Scientist: The target is a protein-tyrosine-phosphatase from Actinomycetota, possibly a single domain of it: MNFKEIKSISVVCAGNICRSPIGEVVLRDRLDKAGLDIFVDSAGTGNWHEGEDANAKTVKVLRESGYEIAHTARQFKKQWFEERDLILVMDQDNLKNMLAIAPKEHAHKIQLMKKFDPKLNDLDDDHEDLIVPDPYHQPIDDFYEVLDMLEKAADGLVTLLKK

The starting binder is an antibody Fv: VH: EVQLQQSGPELVKPGASVKISCKTSGYSFIFYIIYWVKQSLGKSLEWIGGNDPEDGYTTYKQFFKGKATLTVDKSSSTAYMELRSLTSEDSAVYYCARDRNGSPFRMSFWGQGTSVTVSS VL: DIVMTQSQKFMSTSVGDRVSVTCKSSQNVYNFVAWYQQKPGQSPKALIYSASNRVSGVPDHFTGSGSGTDFTLTISNVQSADLAEYFCQQYRNNPPTFGGGTKLEIK

Modelled complex:
Amino acid sequence: MNFKEIKSISVVCAGNICRSPIGEVVLRDRLDKAGLDIFVDSAGTGNWHEGEDANAKTVKVLRESGYEIAHTARQFKKQWFEERDLILVMDQDNLKNMLAIAPKEHAHKIQLMKKFDPKLNDLDDDHEDLIVPDPYHQPIDDFYEVLDMLEKAADGLVTLLKK
Amino acid sequence: EVQLQQSGPELVKPGASVKISCKTSGYSFIFYIIYWVKQSLGKSLEWIGGNDPEDGYTTYKQFFKGKATLTVDKSSSTAYMELRSLTSEDSAVYYCARDRNGSPFRMSFWGQGTSVTVSS
Amino acid sequence: DIVMTQSQKFMSTSVGDRVSVTCKSSQNVYNFVAWYQQKPGQSPKALIYSASNRVSGVPDHFTGSGSGTDFTLTISNVQSADLAEYFCQQYRNNPPTFGGGTKLEIK
Repeated sequence: MNFKEIKSISVVCAGNICRSPIGEVVLRDRLDKAGLDIFVDSAGTGNWHEGEDANAKTVKVLRESGYEIAHTARQFKKQWFEERDLILVMDQDNLKNMLAIAPKEHAHKIQLMKKFDPKLNDLDDDHEDLIVPDPYHQPIDDFYEVLDMLEKAADGLVTLLKK
Repeated sequence: EVQLQQSGPELVKPGASVKISCKTSGYSFIFYIIYWVKQSLGKSLEWIGGNDPEDGYTTYKQFFKGKATLTVDKSSSTAYMELRSLTSEDSAVYYCARDRNGSPFRMSFWGQGTSVTVSS
Repeated sequence: DIVMTQSQKFMSTSVGDRVSVTCKSSQNVYNFVAWYQQKPGQSPKALIYSASNRVSGVPDHFTGSGSGTDFTLTISNVQSADLAEYFCQQYRNNPPTFGGGTKLEIK
């Protein structure tokens, strides 16, 4: 993967209300602080929550941690495979679902976001430690854990993007 | 390198119209909103409106509805602002500026400005 | 519309001094404040976002602070290149609004 050529990134989970909005917001923050002019958005593999705000606990965790958020959930569109240079997924189910709809020439763009945590980058794609757990039905502490995971992954990715 | 290159100075008579261009380069035009800002001599900056090139959606500050018309041409990566029914109150430097996606109304890159002078 | 007030229109200073440019919003804008520098004959340049974060490449003698309604741009160890007008801007609400500007003059 040529990190110098990445100008657009999409963060993808299932519903686009819990995990991928956190990933989007955290990654944008780190890119801004690094002076990297890279487009970031997020989307879901499904359409169940299209048009909804981010989960209330997602919003609360982000704002209490000093992040800006304005979010409306949407399903990932097939034409975005061409437009996005890198597509970051939260777990192996997301990976499978995205690979199923990806054009063959764009499948290489899809990566597990936690592989960018330097402590996890040598793990095989099927390793359980590469999962960002879905906190949807969980208490707010699980959302803070997701935030921590995604902050570490975003820091590692931005290090690679800076060269 | 992100660049916003605006058209040159305009000297126009009251009642005329003027169309200012903002040609962009160094990024994907459809990903970012283009804002327009007025700066009159001895006055602050005043936001006019914004145009999303992806779907053509426009927003205007209420005062500029009917005064300004914002358009884009995706094929040339160029944004436009037309000012109509010009008066001396429209004499100003006009800027285009690009947003930072995900942070609405935050202006990260600015054009060099276009001076419009309305004189009788 | 949210009114952004910069109470000082002009400030006069010397190289090496420390100056503070203040900005007050008419209502809570949290940390959704940017600062811009405009040198004579030039377009505005972004210095600060989110009240206190420097835009990449901005010298570290520019410091933003504040939250809620009261915001400050501090220029420590003023240099001749800092001769400019400085504007605050809120981007919390539509429409975004700017302060009236503060012109920094160097003696």

What is the site like?

Colleague: It spans the target's strand residues S8, F39 and V40 and a charged surround, including R28, D32, D37, E68 and E83. All structures and outcomes here are computed predictions, not measurements. Numbering is sequential along each chain; binder residues carry VH or VL, and unmarked ones are the target's. Each variant is compared with the parent, the best design so far.

Scientist: VH F31 rests against S8, F39 and E83, VH R98 salt-bridges D37, and VH G102 grazes R28. Do VH F31->Y, VH R98->E and VH G102->L together reduce affinity?

Colleague: Yes, predicted affinity falls sharply, and no reliable pose emerges. Glutamate probably repels D37, though any of the three mutations could contribute.

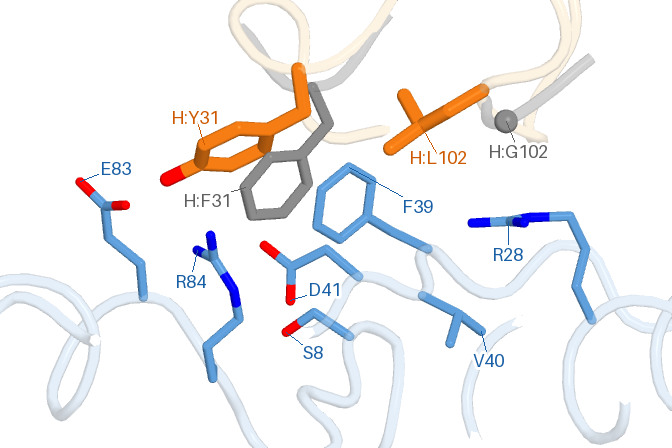
VH F31->Y and VH G102->L overlaid on the parent's pose near R28, F39 and E83, with old side chains gray, new ones orange and target residues blue. Each close-up shows one of several predicted models, with close polar atoms joined by dashes; the description keeps to bonds found in a majority of the models.

Scientist: VL V55 has no steady contact with the target. Should I expect VL V55->Y to boost binding?

Colleague: No, expect a decline. Tyrosine finds no steady contact either. Contacts shift at VH R100 and VH N101, but they don't clearly explain the loss.

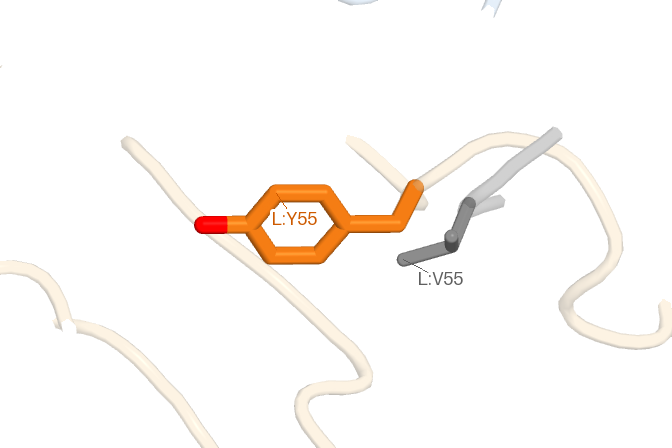
VL V55->Y, with no target residue close enough to draw.

Scientist: VH F109 lies against D37. Does VH F109->W give the target a stronger partner?

Colleague: No, a weaker one is predicted. The D37 contact disappears, as does VH R100's hydrogen bond to the I38 backbone. The larger ring may fit poorly here.

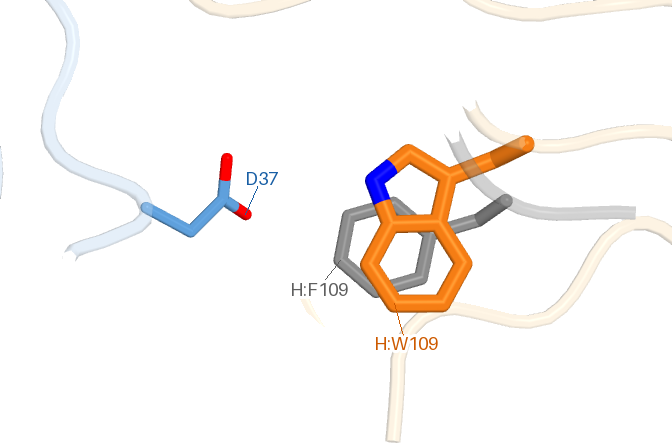
VH F109->W beside D37.

Scientist: Back at VH F31, which touches S8, F39 and E83, does VH F31->L reduce affinity?

Colleague: No, it raises predicted affinity, and this variant becomes the parent. Leucine keeps S8 and F39, while VH I30 takes over against E83. VH E54 gains a hydrogen bond to W80, and VH R100 no longer sits close to the like-charged R28. A smaller hydrophobic side chain may let the surrounding loops settle better.

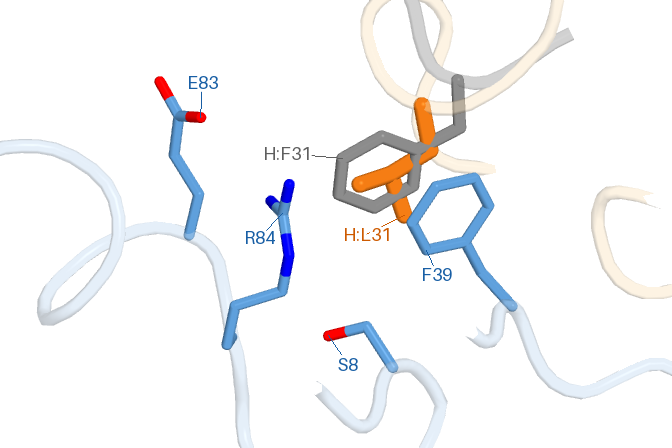
VH F31->L among S8, F39, E83 and R84.

Scientist: VH Y32 contacts F39 and hydrogen-bonds to its backbone, VH F109 meets D37, and VL F32 meets E68. Should I expect a boost from VH Y32->F, VH F109->P and VL F32->Y?

Colleague: No, expect a steep decline. VH F32 keeps the packing without the hydrogen bond, and VH P109 loses D37, although VL Y32 adds a bond to the I69 backbone. Proline may distort the base of CDR-H3, but its effect isn't isolated.

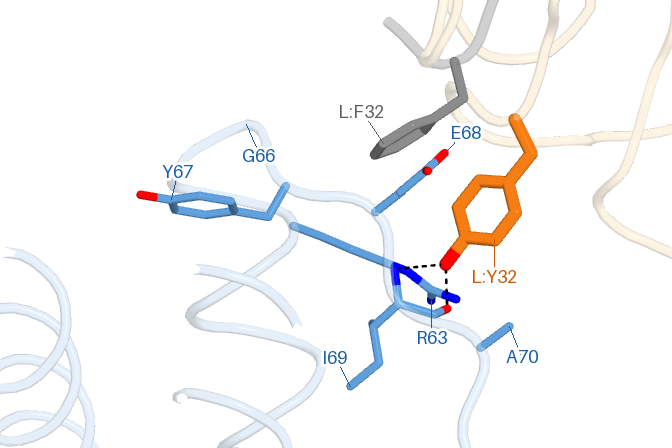
VL F32->Y near R63, E68, I69 and A70.

Scientist: Does VH Y32->F alone, removing the hydroxyl that bonds to F39's backbone, make a stronger partner?

Colleague: No, a roughly equivalent one is predicted, so the parent stays. The ring still lies against F39. The hydroxyl seems dispensable, which points to the other mutations in the previous variant.

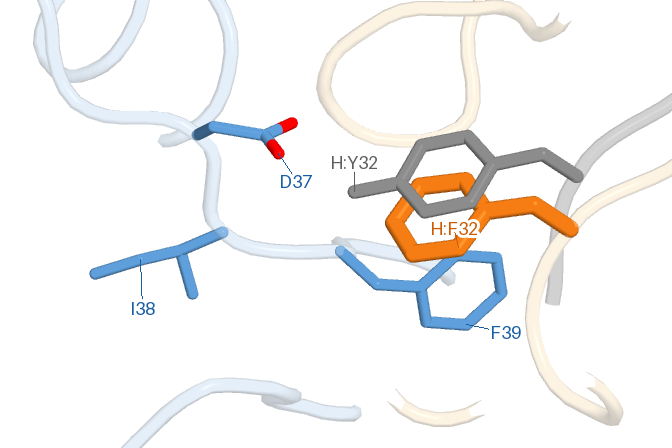
VH Y32->F beside D37, I38 and F39.

Scientist: VH G102's backbone hydrogen-bonds to R28, and VH R106 salt-bridges D32. Do VH G102->P and VH R106->A reduce affinity?

Colleague: Yes, modelled affinity drops greatly, with no dependable pose. Alanine cannot form the salt bridge, and proline restricts the backbone; either could be responsible.

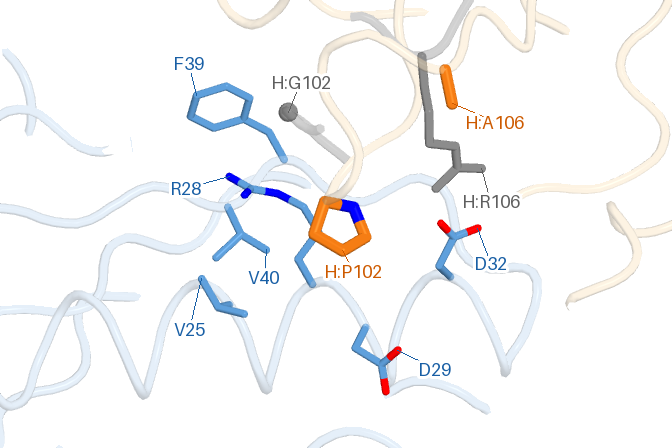
VH G102->P and VH R106->A overlaid on the parent's pose near R28 and D32.

Scientist: Should I expect a boost from VH G102->Y, changing only that glycine bonded to R28?

Colleague: No, expect weaker binding. Tyrosine only brushes E24, R28 and V40, and both it and VH N101 lose their backbone bonds to R28. Glycine's small size or flexibility probably lets the loop approach closely.

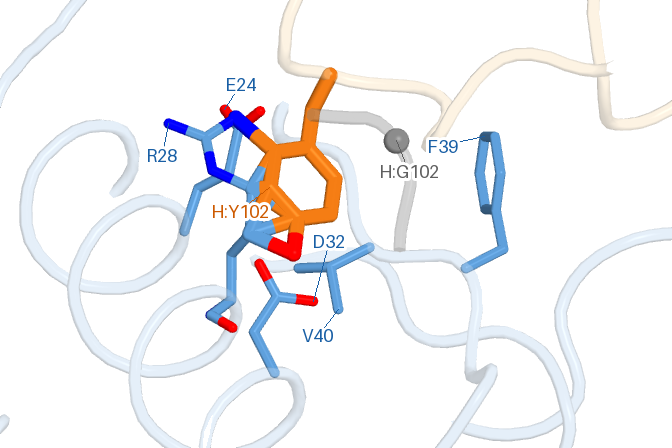
VH G102->Y near E24, R28 and V40.

Scientist: VH R98 pairs with D37, while VH P104 has no lasting target contact. Do VH R98->K and VH P104->G make a stronger partner?

Colleague: No, a far weaker one is predicted, with its placement uncertain. Lysine keeps the charge but may lack arginine's reach, and glycine may loosen the loop. The two effects can't be separated.

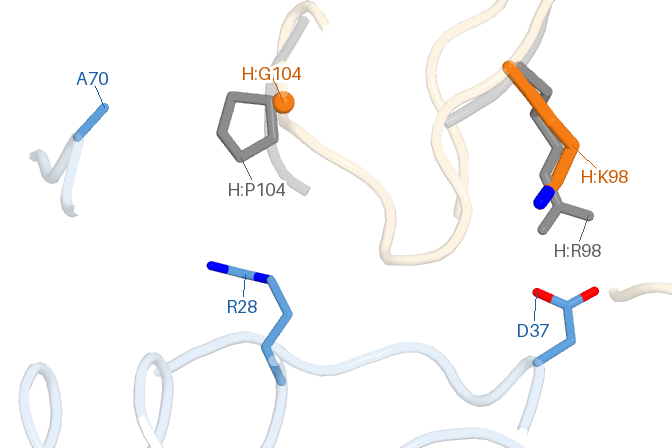
VH R98->K and VH P104->G with R28, D37 and A70.

Scientist: VH E54 hydrogen-bonds to W80 near E83, VH R98 pairs with D37, and VL F32 touches E68. Do VH E54->Y, VH R98->M and VL F32->M reduce affinity?

Colleague: Yes, computed affinity plunges, without a trustworthy pose. Every replacement of VH R98 so far fares badly, suggesting its salt bridge matters, though other mutations always come along.

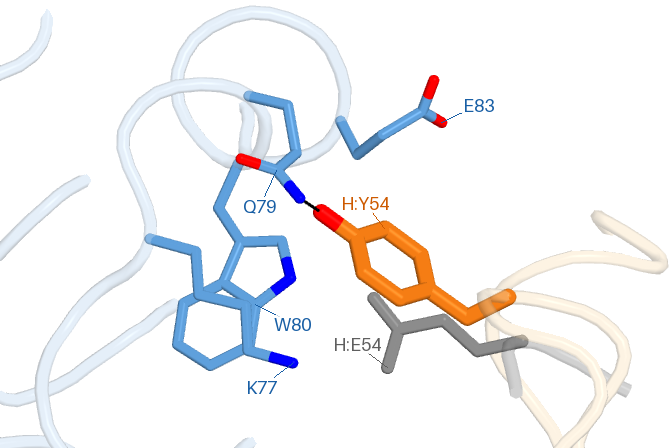
VH E54->Y near K77, Q79, W80 and E83.

Scientist: VH E54 bonds to W80 but sits near the similarly negative E83, and VH S103 grazes R28. Should I expect VH E54->S and VH S103->M to boost binding?

Colleague: Yes, a boost is predicted, and both join the parent. VH S54 lightly touches Q79 and E83, and VH M103 packs against R28, though VH R100 loses a salt bridge to D32. Less repulsion, better packing or both could explain the gain.

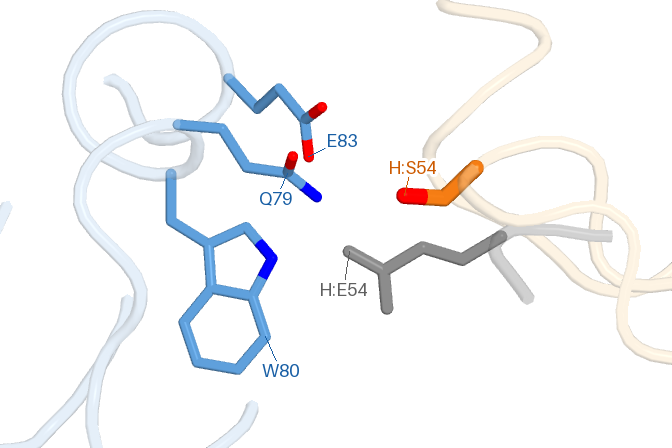
VH E54->S beside Q79, W80 and E83.

Scientist: VH L31 touches S8 and F39, VH Y32 packs and bonds with F39, and VH M107 has no steady contact. Do VH L31->I, VH Y32->F and VH M107->I make a stronger partner?

Colleague: Yes, a stronger one is predicted, and all three carry forward. VH I31 adds E83, VH F32 keeps its F39 packing, and VH I107 still lacks steady contact. The backbones of VH N101 and VH G102 regain bonds to R28. The loops may seat better, but no single mutation earns the credit.

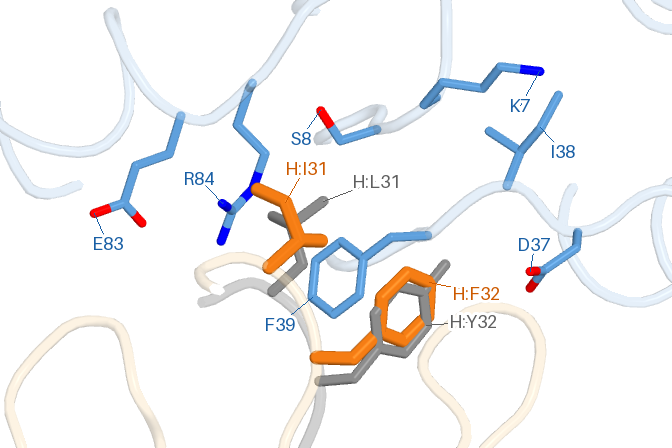
VH L31->I and VH Y32->F near S8, F39 and E83.

Scientist: VH S54 now hydrogen-bonds to Q79 and E83, VL Y30 meets R63 and E68, and VL N53 grazes K33. Do VH S54->Y, VL Y30->F and VL N53->L reduce affinity?

Colleague: Yes, they reduce predicted affinity. VH Y54 trades hydrogen bonds for packing, VL F30 keeps its contacts, and VL L53 meets D32 and K33 while VL Y49 loses D32. Nonpolar contact may be a poor substitute on so polar a surface.

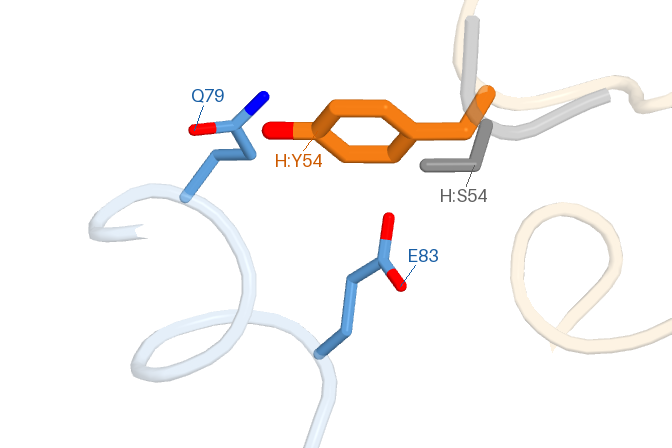
VH S54->Y beside Q79 and E83.

Scientist: VH M103 rests against R28. Should I expect VH M103->Y to boost binding?

Colleague: No, expect a large decline. Tyrosine reaches R28, D32 and E68, but VL Y30 loses E68 and VL R92 loses A70. The rigid ring may displace VL where flexible methionine fits.

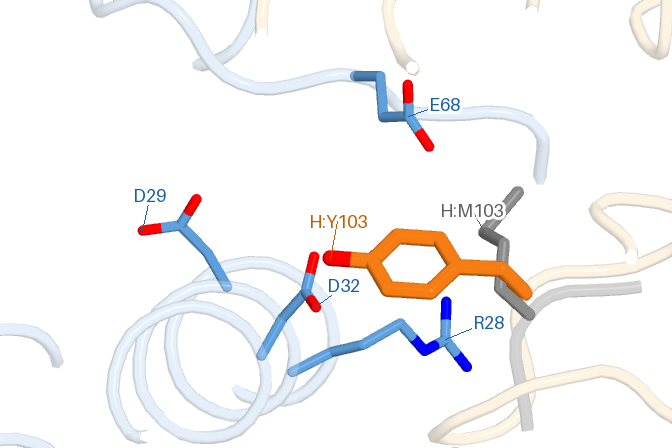
VH M103->Y among R28, D29, D32 and E68.

Scientist: VL F32 covers E68, I69 and A70, and VL Y49 lies against D32. Do VL F32->Y and VL Y49->N make a stronger partner?

Colleague: No, a much weaker one is predicted. VL Y32 bonds to the I69 backbone but loses A70, and VL N49 scarcely reaches D32. Lost aromatic packing may outweigh the new bond, though neither mutation is tested alone.

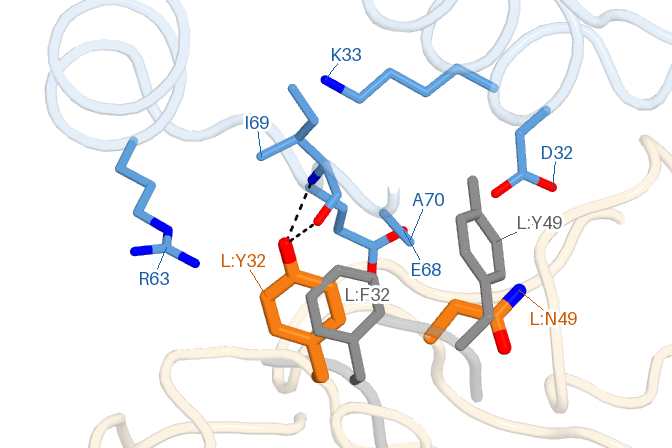
VL F32->Y and VL Y49->N near D32, E68, I69 and A70.

Scientist: VL N31 touches E68, VL Y49 touches D32, and VL S56 grazes G35. Do VL N31->Y, VL Y49->R and VL S56->D reduce affinity?

Colleague: Yes, modelled affinity falls steeply, even though VL Y31 keeps E68, VL R49 salt-bridges D32 and VL D56 meets G35. VH N101 loses its I38 packing and VH G102 its R28 bond, so the new contacts may come at CDR-H3's expense.

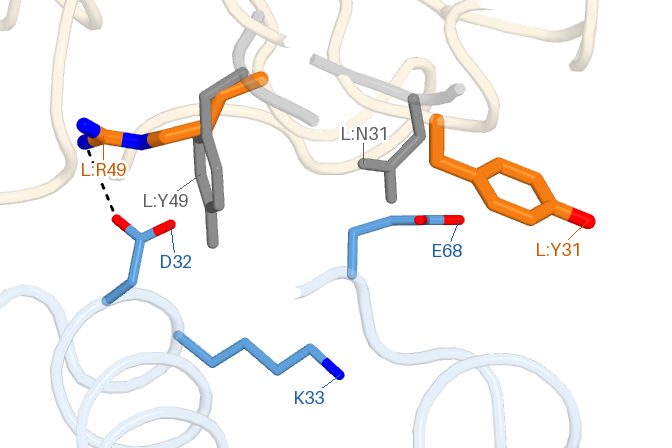
VL Y49->R and VL N31->Y near D32, K33 and E68.

Scientist: VH R100 only skims D32, G35, L36 and D37, while VH G102 bonds to R28. Should I expect a boost from VH R100->S and VH G102->V?

Colleague: No, expect a severe decline, with no settled pose. Branched valine may crowd the loop, consistent with the other replacements of this glycine, though losing the arginine could also matter.

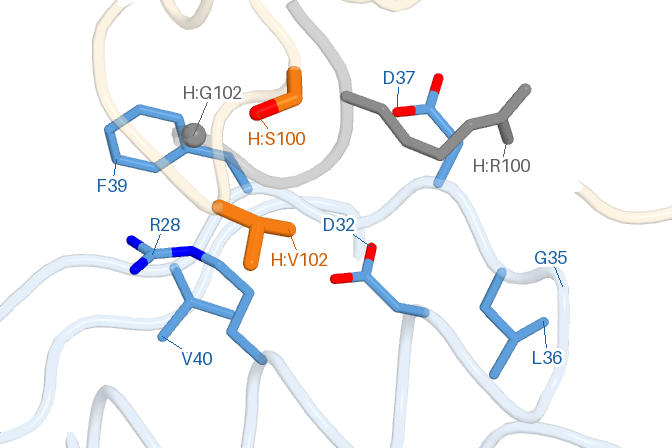
VH G102->V and VH R100->S overlaid on the parent's pose near R28, D32 and D37.

Scientist: Which design is best overall?

Colleague: The one carrying VH F31->I, VH Y32->F, VH E54->S, VH S103->M and VH M107->I, predicted to bind far better than the start: VH: EVQLQQSGPELVKPGASVKISCKTSGYSFIIFIIYWVKQSLGKSLEWIGGNDPSDGYTTYKQFFKGKATLTVDKSSSTAYMELRSLTSEDSAVYYCARDRNGMPFRISFWGQGTSVTVSS VL: DIVMTQSQKFMSTSVGDRVSVTCKSSQNVYNFVAWYQQKPGQSPKALIYSASNRVSGVPDHFTGSGSGTDFTLTISNVQSADLAEYFCQQYRNNPPTFGGGTKLEIK

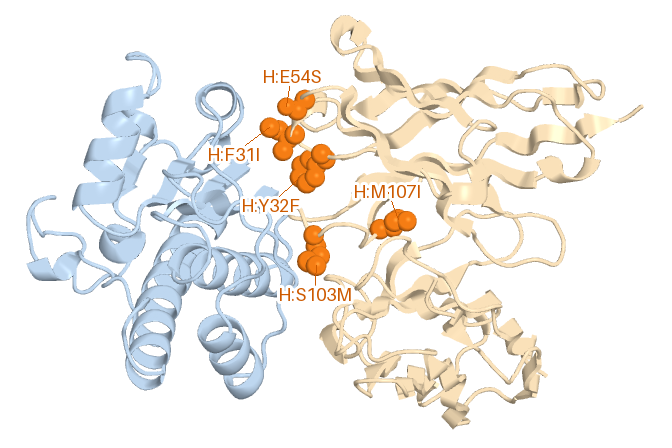
The final complex, with the target pale blue, the binder pale orange and side chains that differ from the start as orange spheres.

Scientist: What does this target want from a binder?

Colleague: The predictions favor a close-fitting CDR-H3. VH N101 hydrogen-bonds to the backbone of L36, I38 and V40, while glycine at VH 102 and flexible methionine at VH 103 meet R28. Arginines at VH 98 and VH 106 pair with D37 and D32, and VH F109 rests on D37.

Around that core, they favor a compact hydrophobic residue at VH 31 and an aromatic ring at VH 32 against F39, with a small, neutral, polar residue at VH 54 near E83. VL F32 and VL Y49 supply aromatic packing against E68 and D32. Several of these preferences rest on combined mutations.

They disfavor replacing VH G102, bulkier rings at VH 103 or VH 109, tyrosine at VL 55 and, less certainly, losing either salt-bridging arginine. Extra contacts alone don't promise better predicted binding, particularly when established ones are lost.